Variants of an antibody Fv against a bacterial DUF4258 domain-containing protein

The target was a bacterial DUF4258 domain-containing protein, or possibly one domain of it: MRLAGRHLTRDEIFGAVDSYEVIESYPDDKYLPSYLAWAAQGGGAFHVLFAIDIEADHVSVVTAYRPDASDWESDLKTRRRKS

The starting binder was an antibody Fv, its heavy and light chains each numbered sequentially: VH: EVQLVQSGAEVKKPGSSVKVSCKASGGSIGNYEYSWVRQAPGQGLEWMGGIIHIFGHVNYAQKFQGRVTITADESTSTAYMELSSLRSEDTAVYYCARLYLTESPEEEPSWGQGTLVTVSS VL: NFMLTQPHSVSESPGKTVTISCTRSSGSIGKVMVYWYQQRPGSAPTTVIYRNNNRPSGVPDRFSGSIDSSSNSASLTISGLKTEDEADYYCQSPDPSTRTDVFGGGTKLTVL

Structure prediction before any mutation:
Amino acid sequence: MRLAGRHLTRDEIFGAVDSYEVIESYPDDKYLPSYLAWAAQGGGAFHVLFAIDIEADHVSVVTAYRPDASDWESDLKTRRRKS
Amino acid sequence: EVQLVQSGAEVKKPGSSVKVSCKASGGSIGNYEYSWVRQAPGQGLEWMGGIIHIFGHVNYAQKFQGRVTITADESTSTAYMELSSLRSEDTAVYYCARLYLTESPEEEPSWGQGTLVTVSS
Amino acid sequence: NFMLTQPHSVSESPGKTVTISCTRSSGSIGKVMVYWYQQRPGSAPTTVIYRNNNRPSGVPDRFSGSIDSSSNSASLTISGLKTEDEADYYCQSPDPSTRTDVFGGGTKLTVL
Repeated sequence: MRLAGRHLTRDEIFGAVDSYEVIESYPDDKYLPSYLAWAAQGGGAFHVLFAIDIEADHVSVVTAYRPDASDWESDLKTRRRKS
Repeated sequence: EVQLVQSGAEVKKPGSSVKVSCKASGGSIGNYEYSWVRQAPGQGLEWMGGIIHIFGHVNYAQKFQGRVTITADESTSTAYMELSSLRSEDTAVYYCARLYLTESPEEEPSWGQGTLVTVSS
Repeated sequence: NFMLTQPHSVSESPGKTVTISCTRSSGSIGKVMVYWYQQRPGSAPTTVIYRNNNRPSGVPDRFSGSIDSSSNSASLTISGLKTEDEADYYCQSPDPSTRTDVFGGGTKLTVL
């Protein structure tokens, strides 16, 4: 895990995999196709950006974070547009 | 068209830090990465790292891991690169570039004008 | 890790066509995107090709990019050469496994 606020552990990220819901998709990501998933955690949620290498049959976690309500609608699945 | 405007040239002593800014103006909000690339005198382009704006996610070149910090301030549309423990070989022009995470015909990559950082005693 | 190898220099006459190669040492170049940058002396780089074969606005259609999977290389082709094309040219491509970027060593194009 990277970046400021190391708030999520590997066990927390992978432990929620059954709840993952893809909320944004980046199939043309310059590195690998990547997908932003919403994941349930207790009474809250976190987001996971993961990348898929189809040829290698491999999925990797790029980053994971707790979404800020100032950036996301109340469901934490829809990004707020700044007008 | 997005314009990337960087902060001015700096002269620094060895062991100090420098923080270069890159302000984006005139362009669409999109899914893109701000990359930092440097060029020492007479040398080629060297990628240092990048930040994916919408996630605040950052990647660093292995060579700079531990010395470079890349951040962004969404409210001012400004990316920053801070390089610490400066050495004479860090003398270079530092560029920011906005590269797209996804393909879009309307979102063209752009480069800042460059910031000369000179490290000398 | 991998390297992107470019010829050190190329030269050609105005009106002619030049091709600058960019060979990837490991991993398939066809699996990733390739970018090309032009840098005139004393100036910042500008993008001339992004994502293999797309031109930014204002880049003339005489600039084109291509991929050759059999030689594991990308090419920048400039037809109808003009003296203003004299510059250094860099290819760049990602390392998808580490999510980092690699630049080629650069090619000096001289237009005689």

Let me begin with the site. A target loop running from Asp28 to Leu32 met both antibody chains, forming salt bridges through its Asp29 and Lys30. Nearby, target Tyr26, Leu36, Leu49 and Val62 made a largely hydrophobic strand surface, on which heavy-chain CDR-H2 rested. All the structures and binding effects I describe came from computation rather than measurement.

The first mutant was light-chain Arg99→Met, in CDR-L3. Judged against the starting design, it diminished predicted binding. The arginine had formed a salt bridge with target Asp29 and leaned against target Tyr31 and Val62. The mutant could not be placed reliably on the target, so I can only infer that the missing charge mattered.

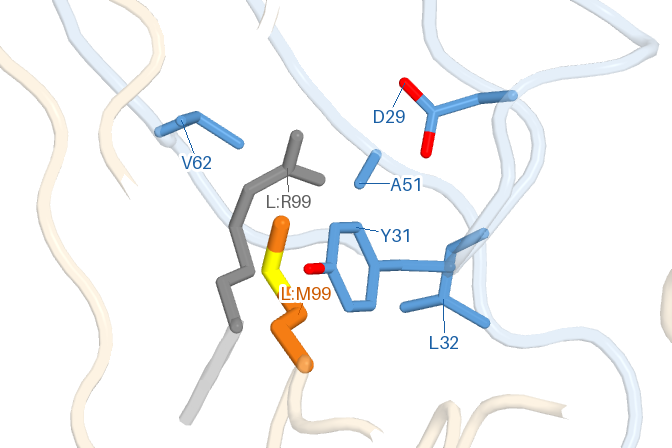
Light-chain Arg99→Met near target Asp29, Tyr31 and Val62, with the old side chain gray, the new one orange and target residues blue. Only one of the repeated predictions is pictured each time, with dashes for its possible hydrogen bonds; a bond that most other predictions lack is treated as absent in the text.

The heavy-chain His57→Trp mutant, modelled with the target, seemed a weaker binder than the starting design. This CDR-H2 histidine had rested on target Val62. Again no dependable binding arrangement emerged, so the idea that tryptophan was too bulky remained a guess.

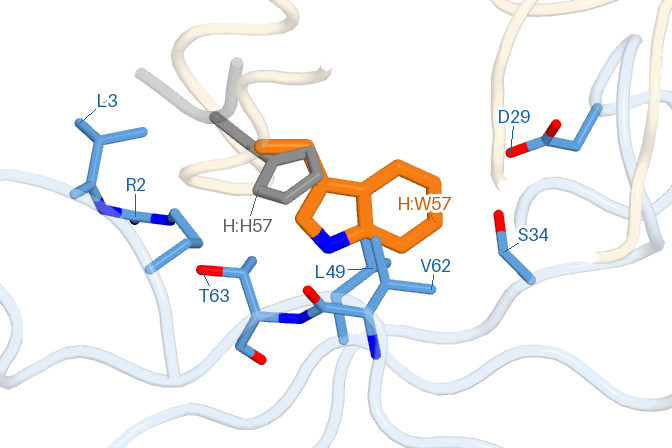
Heavy-chain His57→Trp, laid onto the earlier design's pose, near target Leu49, Val62 and Thr63.

Next came heavy-chain His57→Leu + light-chain Pro94→Gly. By the model's reckoning, this was a far stronger binder, and it became the best design so far. Leucine kept the contact with target Val62, a natural partner for an aliphatic side chain, while glycine in CDR-L3 gave up most of proline's contact with target Tyr31. Elsewhere, heavy-chain Ile54 gained target Asp71 and Trp72, and light-chain Lys31 gained target Leu32, although heavy-chain Glu33 let go of target Tyr31. Perhaps the extra room let the interface settle, but I could not credit either change alone.

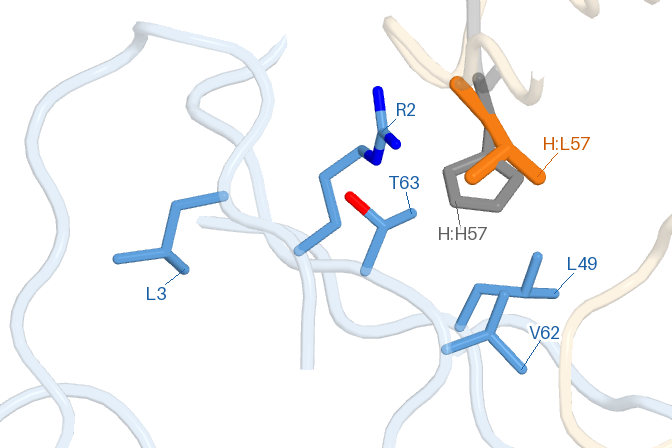
Heavy-chain His57→Leu beside target Leu49, Val62 and Thr63.

On that background, heavy-chain Gly27→Met + light-chain Pro96→His was, as I read the prediction, a non-event for binding. The CDR-H1 methionine only grazed target Lys82 and Ser83, and the CDR-L3 histidine lay against target Tyr31 and Leu32 as proline had. Neither change was kept.

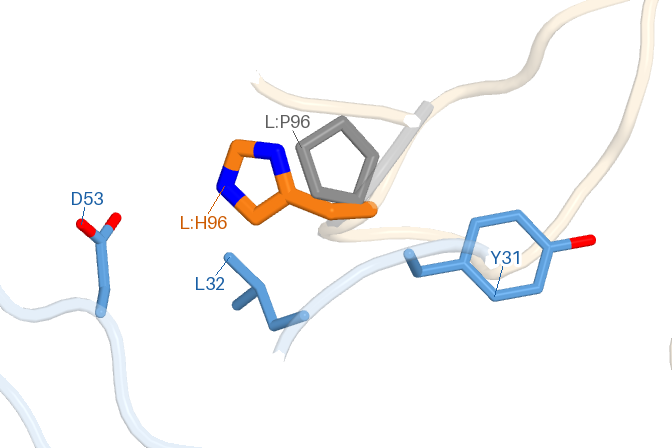
Light-chain Pro96→His beside target Tyr31, Leu32 and Asp53.

With heavy-chain Asn31→Asp in place, the target was predicted to be engaged better than by the best design so far. This CDR-H1 asparagine had hydrogen-bonded to target Arg79, and aspartate turned that into a salt bridge. Adding a complementary charge with almost no change in shape probably explained the gain. Light-chain Arg51 also regained its packing against target Asp28. The change was carried forward.

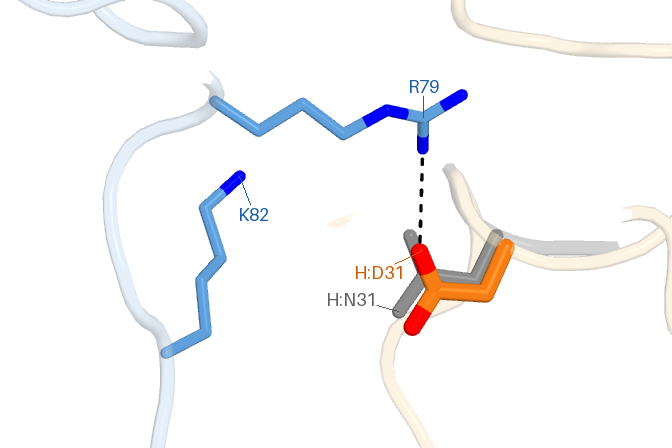
Heavy-chain Asn31→Asp with target Arg79 and Lys82.

For computed binding, heavy-chain Glu103→Gln was inconsequential. The CDR-H3 glutamate had merely brushed target Ser25. Glutamine settled against target Asp28, but light-chain Arg51 lost its packing on that same residue, which may have made an even trade. Glutamate stayed.

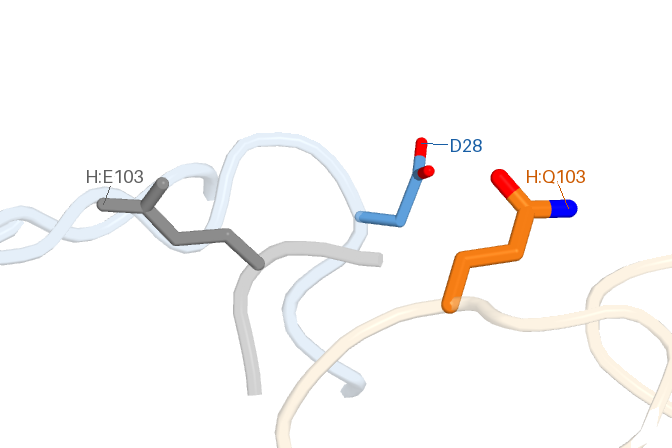
Heavy-chain Glu103→Gln near target Asp28, with the old binder laid onto the new pose.

Judged against the best design so far, heavy-chain Glu33→Arg greatly diminished predicted binding. The glutamate, in CDR-H1, had formed a salt bridge with target Lys30, whereas arginine hardly reached target Lys30 or Tyr31. The likely cause was the charge reversal, which took a partner from the lysine and set another positive group nearby.

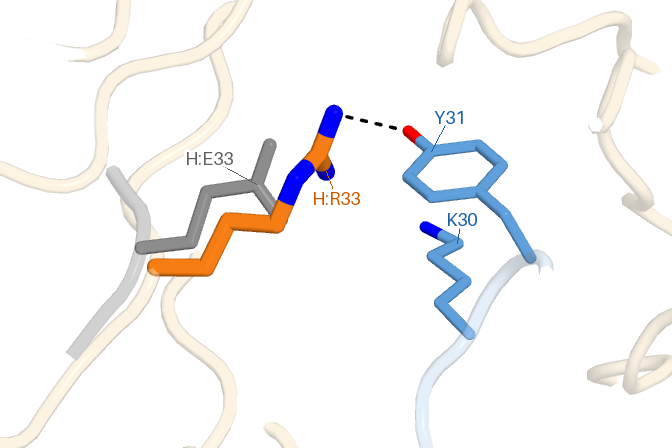
Heavy-chain Glu33→Arg with target Lys30 and Tyr31.

The heavy-chain Phe55→Ile mutant, modelled in the complex, seemed a weaker binder than the best design so far. From CDR-H2, the phenylalanine ring had spanned target Tyr26, Leu36, Leu49 and Tyr65. Isoleucine held on to Leu36 and Tyr65 only. Being hydrophobic was apparently not enough, since the smaller, branched side chain covered less of the patch.

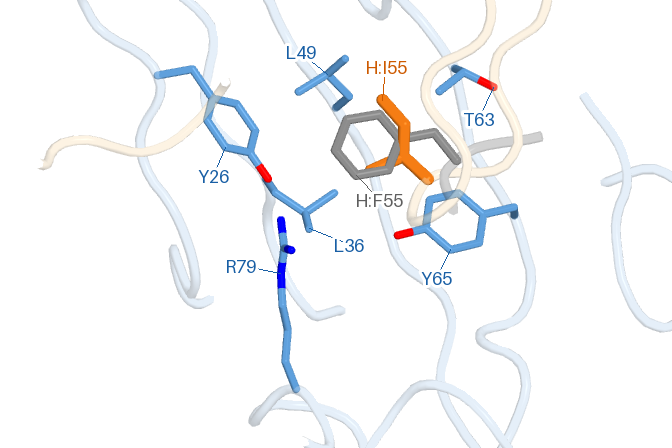
Heavy-chain Phe55→Ile among target Tyr26, Leu36, Leu49 and Tyr65.

By the model's reckoning, heavy-chain Leu99→Tyr bound about as well as the best design so far. The CDR-H3 leucine had scarcely met target Lys30, and tyrosine lay against it. Meanwhile a salt bridge from heavy-chain framework Glu74 to target Lys82 disappeared, possibly offsetting the added contact. The change was not kept.

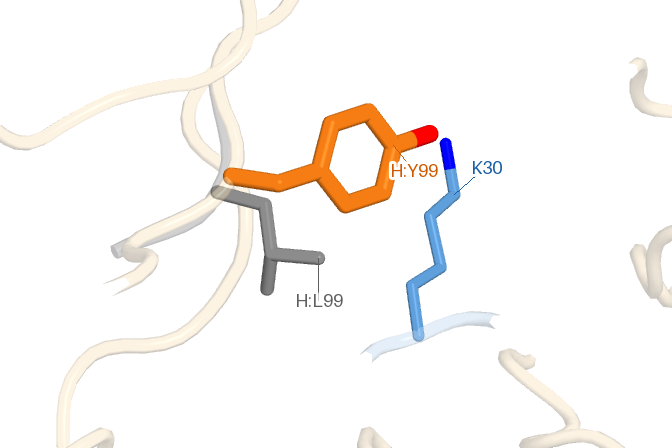
Heavy-chain Leu99→Tyr beside target Lys30.

The way I read the prediction, heavy-chain Phe55→Tyr was a loss for binding. Tyrosine retained the ring's contacts with target Tyr26, Leu36, Leu49 and Tyr65 and added a hydrogen bond to Tyr26, but heavy-chain Leu57 came away from target Val62. I suspect that fitting a hydroxyl into this hydrophobic patch cost more than the new bond returned.

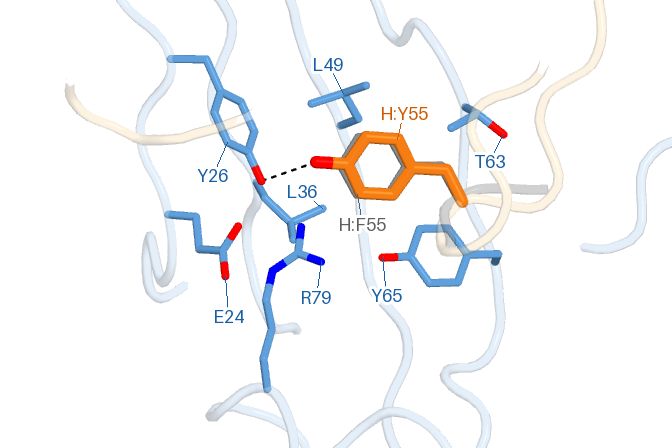
Heavy-chain Phe55→Tyr among target Tyr26, Leu36, Leu49 and Tyr65.

With light-chain Gly94→Leu in place, modelled binding was far worse than with the best design so far. Glycine had only skimmed target Tyr31, while leucine pressed against both target Lys30 and Tyr31. More contact need not mean a better fit, and here it probably meant crowding. That reading also agreed with the earlier gain by the pair that replaced proline with glycine.

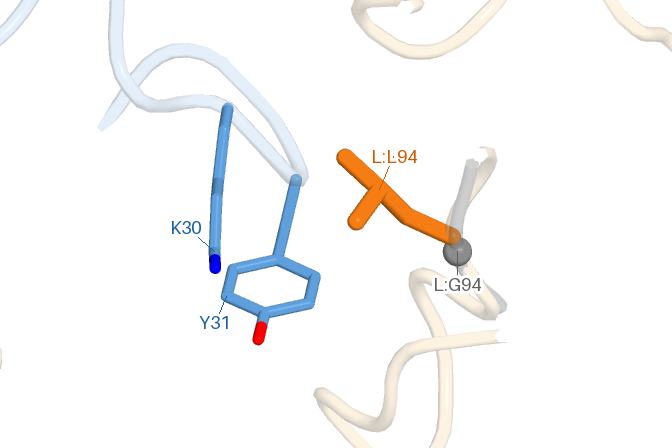
Light-chain Gly94→Leu with target Lys30 and Tyr31.

Heavy-chain Leu57→Arg + light-chain Asp101→Ser was very harmful to predicted binding. Arginine still lay on target Val62 and added a hydrogen bond to its backbone. In CDR-L3, however, serine gave up the aspartate's salt bridge with target Lys30, along with its hydrogen bond and packing with target Tyr31. Those losses looked the likelier cause, though neither change was tried alone.

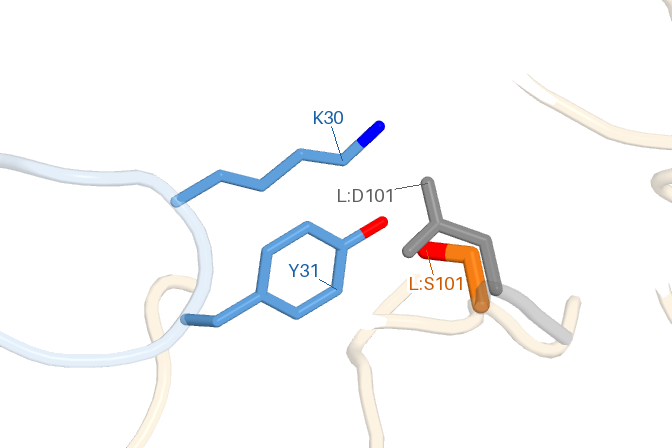
Light-chain Asp101→Ser with target Lys30 and Tyr31.

Set against the best design so far, heavy-chain Asp31→Tyr + heavy-chain Phe55→Ser reduced computed binding. The new tyrosine exchanged the salt bridge to target Arg79 for contacts with target Tyr26, Asp29 and Leu49. Serine hydrogen-bonded to target Thr63 and still touched target Tyr65, but left the rest of the ring's patch. The whole binder shifted, and heavy-chain Glu33 lost its bridge to target Lys30. The new contacts apparently did not replace the old, but I could not divide the blame.

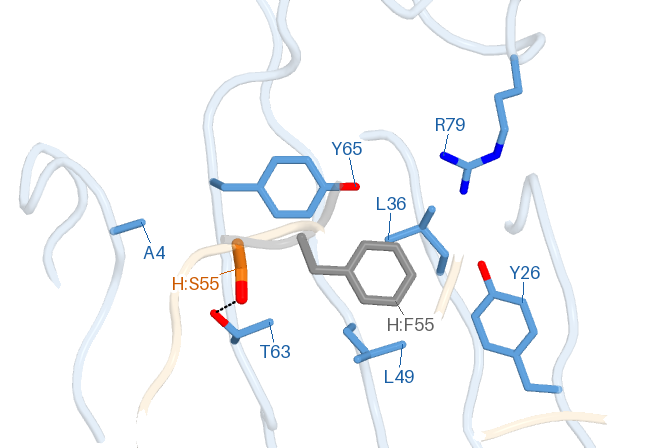
Heavy-chain Phe55→Ser near target Tyr26, Leu36, Thr63 and Tyr65.

The mutant heavy-chain Glu103→Tyr + light-chain Val32→Pro, once modelled, seemed a far weaker binder than the best design so far. Where glutamate had made little contact, tyrosine met target Tyr26 and formed a backbone hydrogen bond to target Arg79. In CDR-L1, valine had rested on target Tyr31, and proline met target Lys30 instead. The binder moved, and light-chain Lys31 lost target Leu32. Proline may have distorted its loop, but the two effects were not separated.

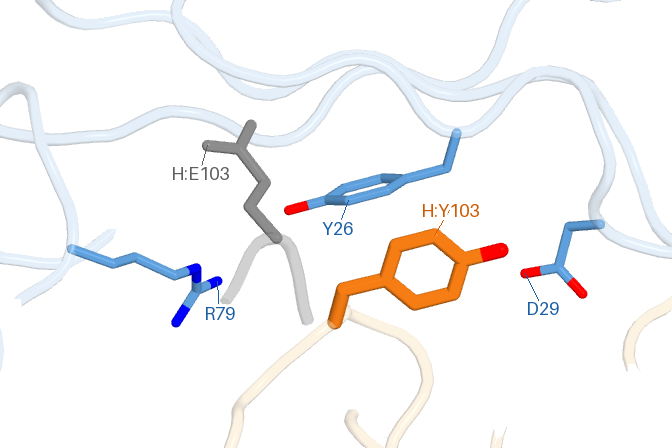
Heavy-chain Glu103→Tyr near target Tyr26, Asp29 and Arg79, with the old binder laid onto the new pose.

By the model's reckoning, heavy-chain Gly30→Asn gave a stronger binder than the best design so far. This CDR-H1 position kept its backbone hydrogen bond to target Arg79, and the new side chain added one to target Asp71. Heavy-chain Leu57 also picked up target Thr63. The amide plausibly helped by finding a polar partner without disturbing the backbone contact, and it was kept.

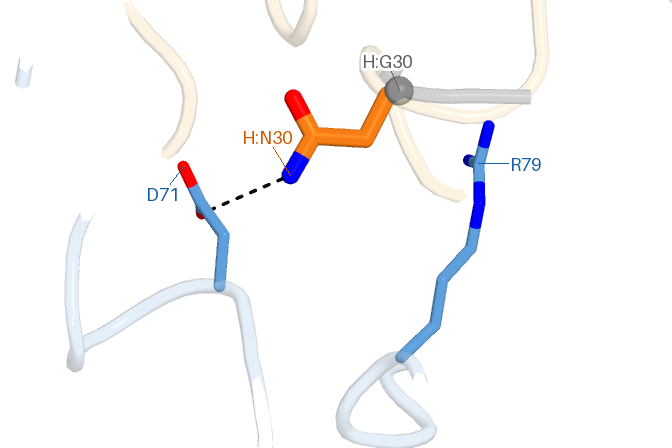
Heavy-chain Gly30→Asn with target Asp71 and Arg79.

That made the best design overall heavy-chain Gly30→Asn + Asn31→Asp + His57→Leu, together with light-chain Pro94→Gly. It was predicted to bind far better than the start, through a confidently modelled interface.

Its sequence was: VH: EVQLVQSGAEVKKPGSSVKVSCKASGGSINDYEYSWVRQAPGQGLEWMGGIIHIFGLVNYAQKFQGRVTITADESTSTAYMELSSLRSEDTAVYYCARLYLTESPEEEPSWGQGTLVTVSS VL: NFMLTQPHSVSESPGKTVTISCTRSSGSIGKVMVYWYQQRPGSAPTTVIYRNNNRPSGVPDRFSGSIDSSSNSASLTISGLKTEDEADYYCQSGDPSTRTDVFGGGTKLTVL

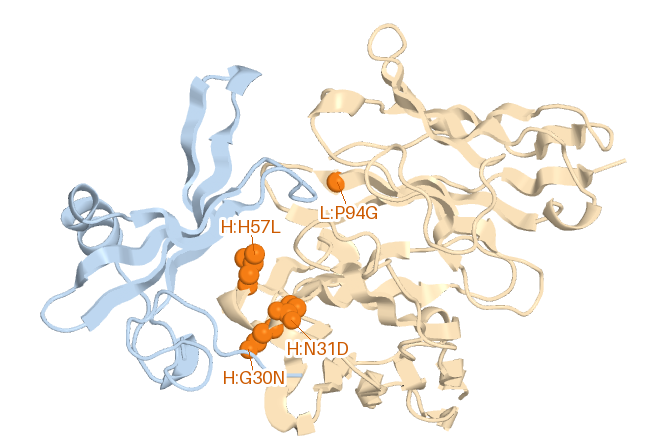
The whole final complex, with the target pale blue, the binder pale orange and the side chains that differ from the start as orange spheres.

So what did this target want? At the target's Asp28 to Leu32 loop, the predictions favored matched charges: acidic heavy-chain Glu33 and light-chain Asp101 for target Lys30, and basic light-chain Arg99 for target Asp29. They also favored leaving room beside that loop, with glycine at light-chain 94. On the strands they favored a plain aromatic ring at heavy-chain 55, with leucine at heavy-chain 57, though the evidence for that leucine and for light-chain Asp101 came from paired changes. Toward target Asp71 and Arg79, they favored an amide at heavy-chain 30 and an acid at heavy-chain 31.

They argued against removing or reversing those charges, against bulk at light-chain 94 or tryptophan at heavy-chain 57, and against shrinking heavy-chain Phe55 or giving it a hydroxyl. In these models, an added contact was no guarantee of a gain, especially when an existing one was lost along the way.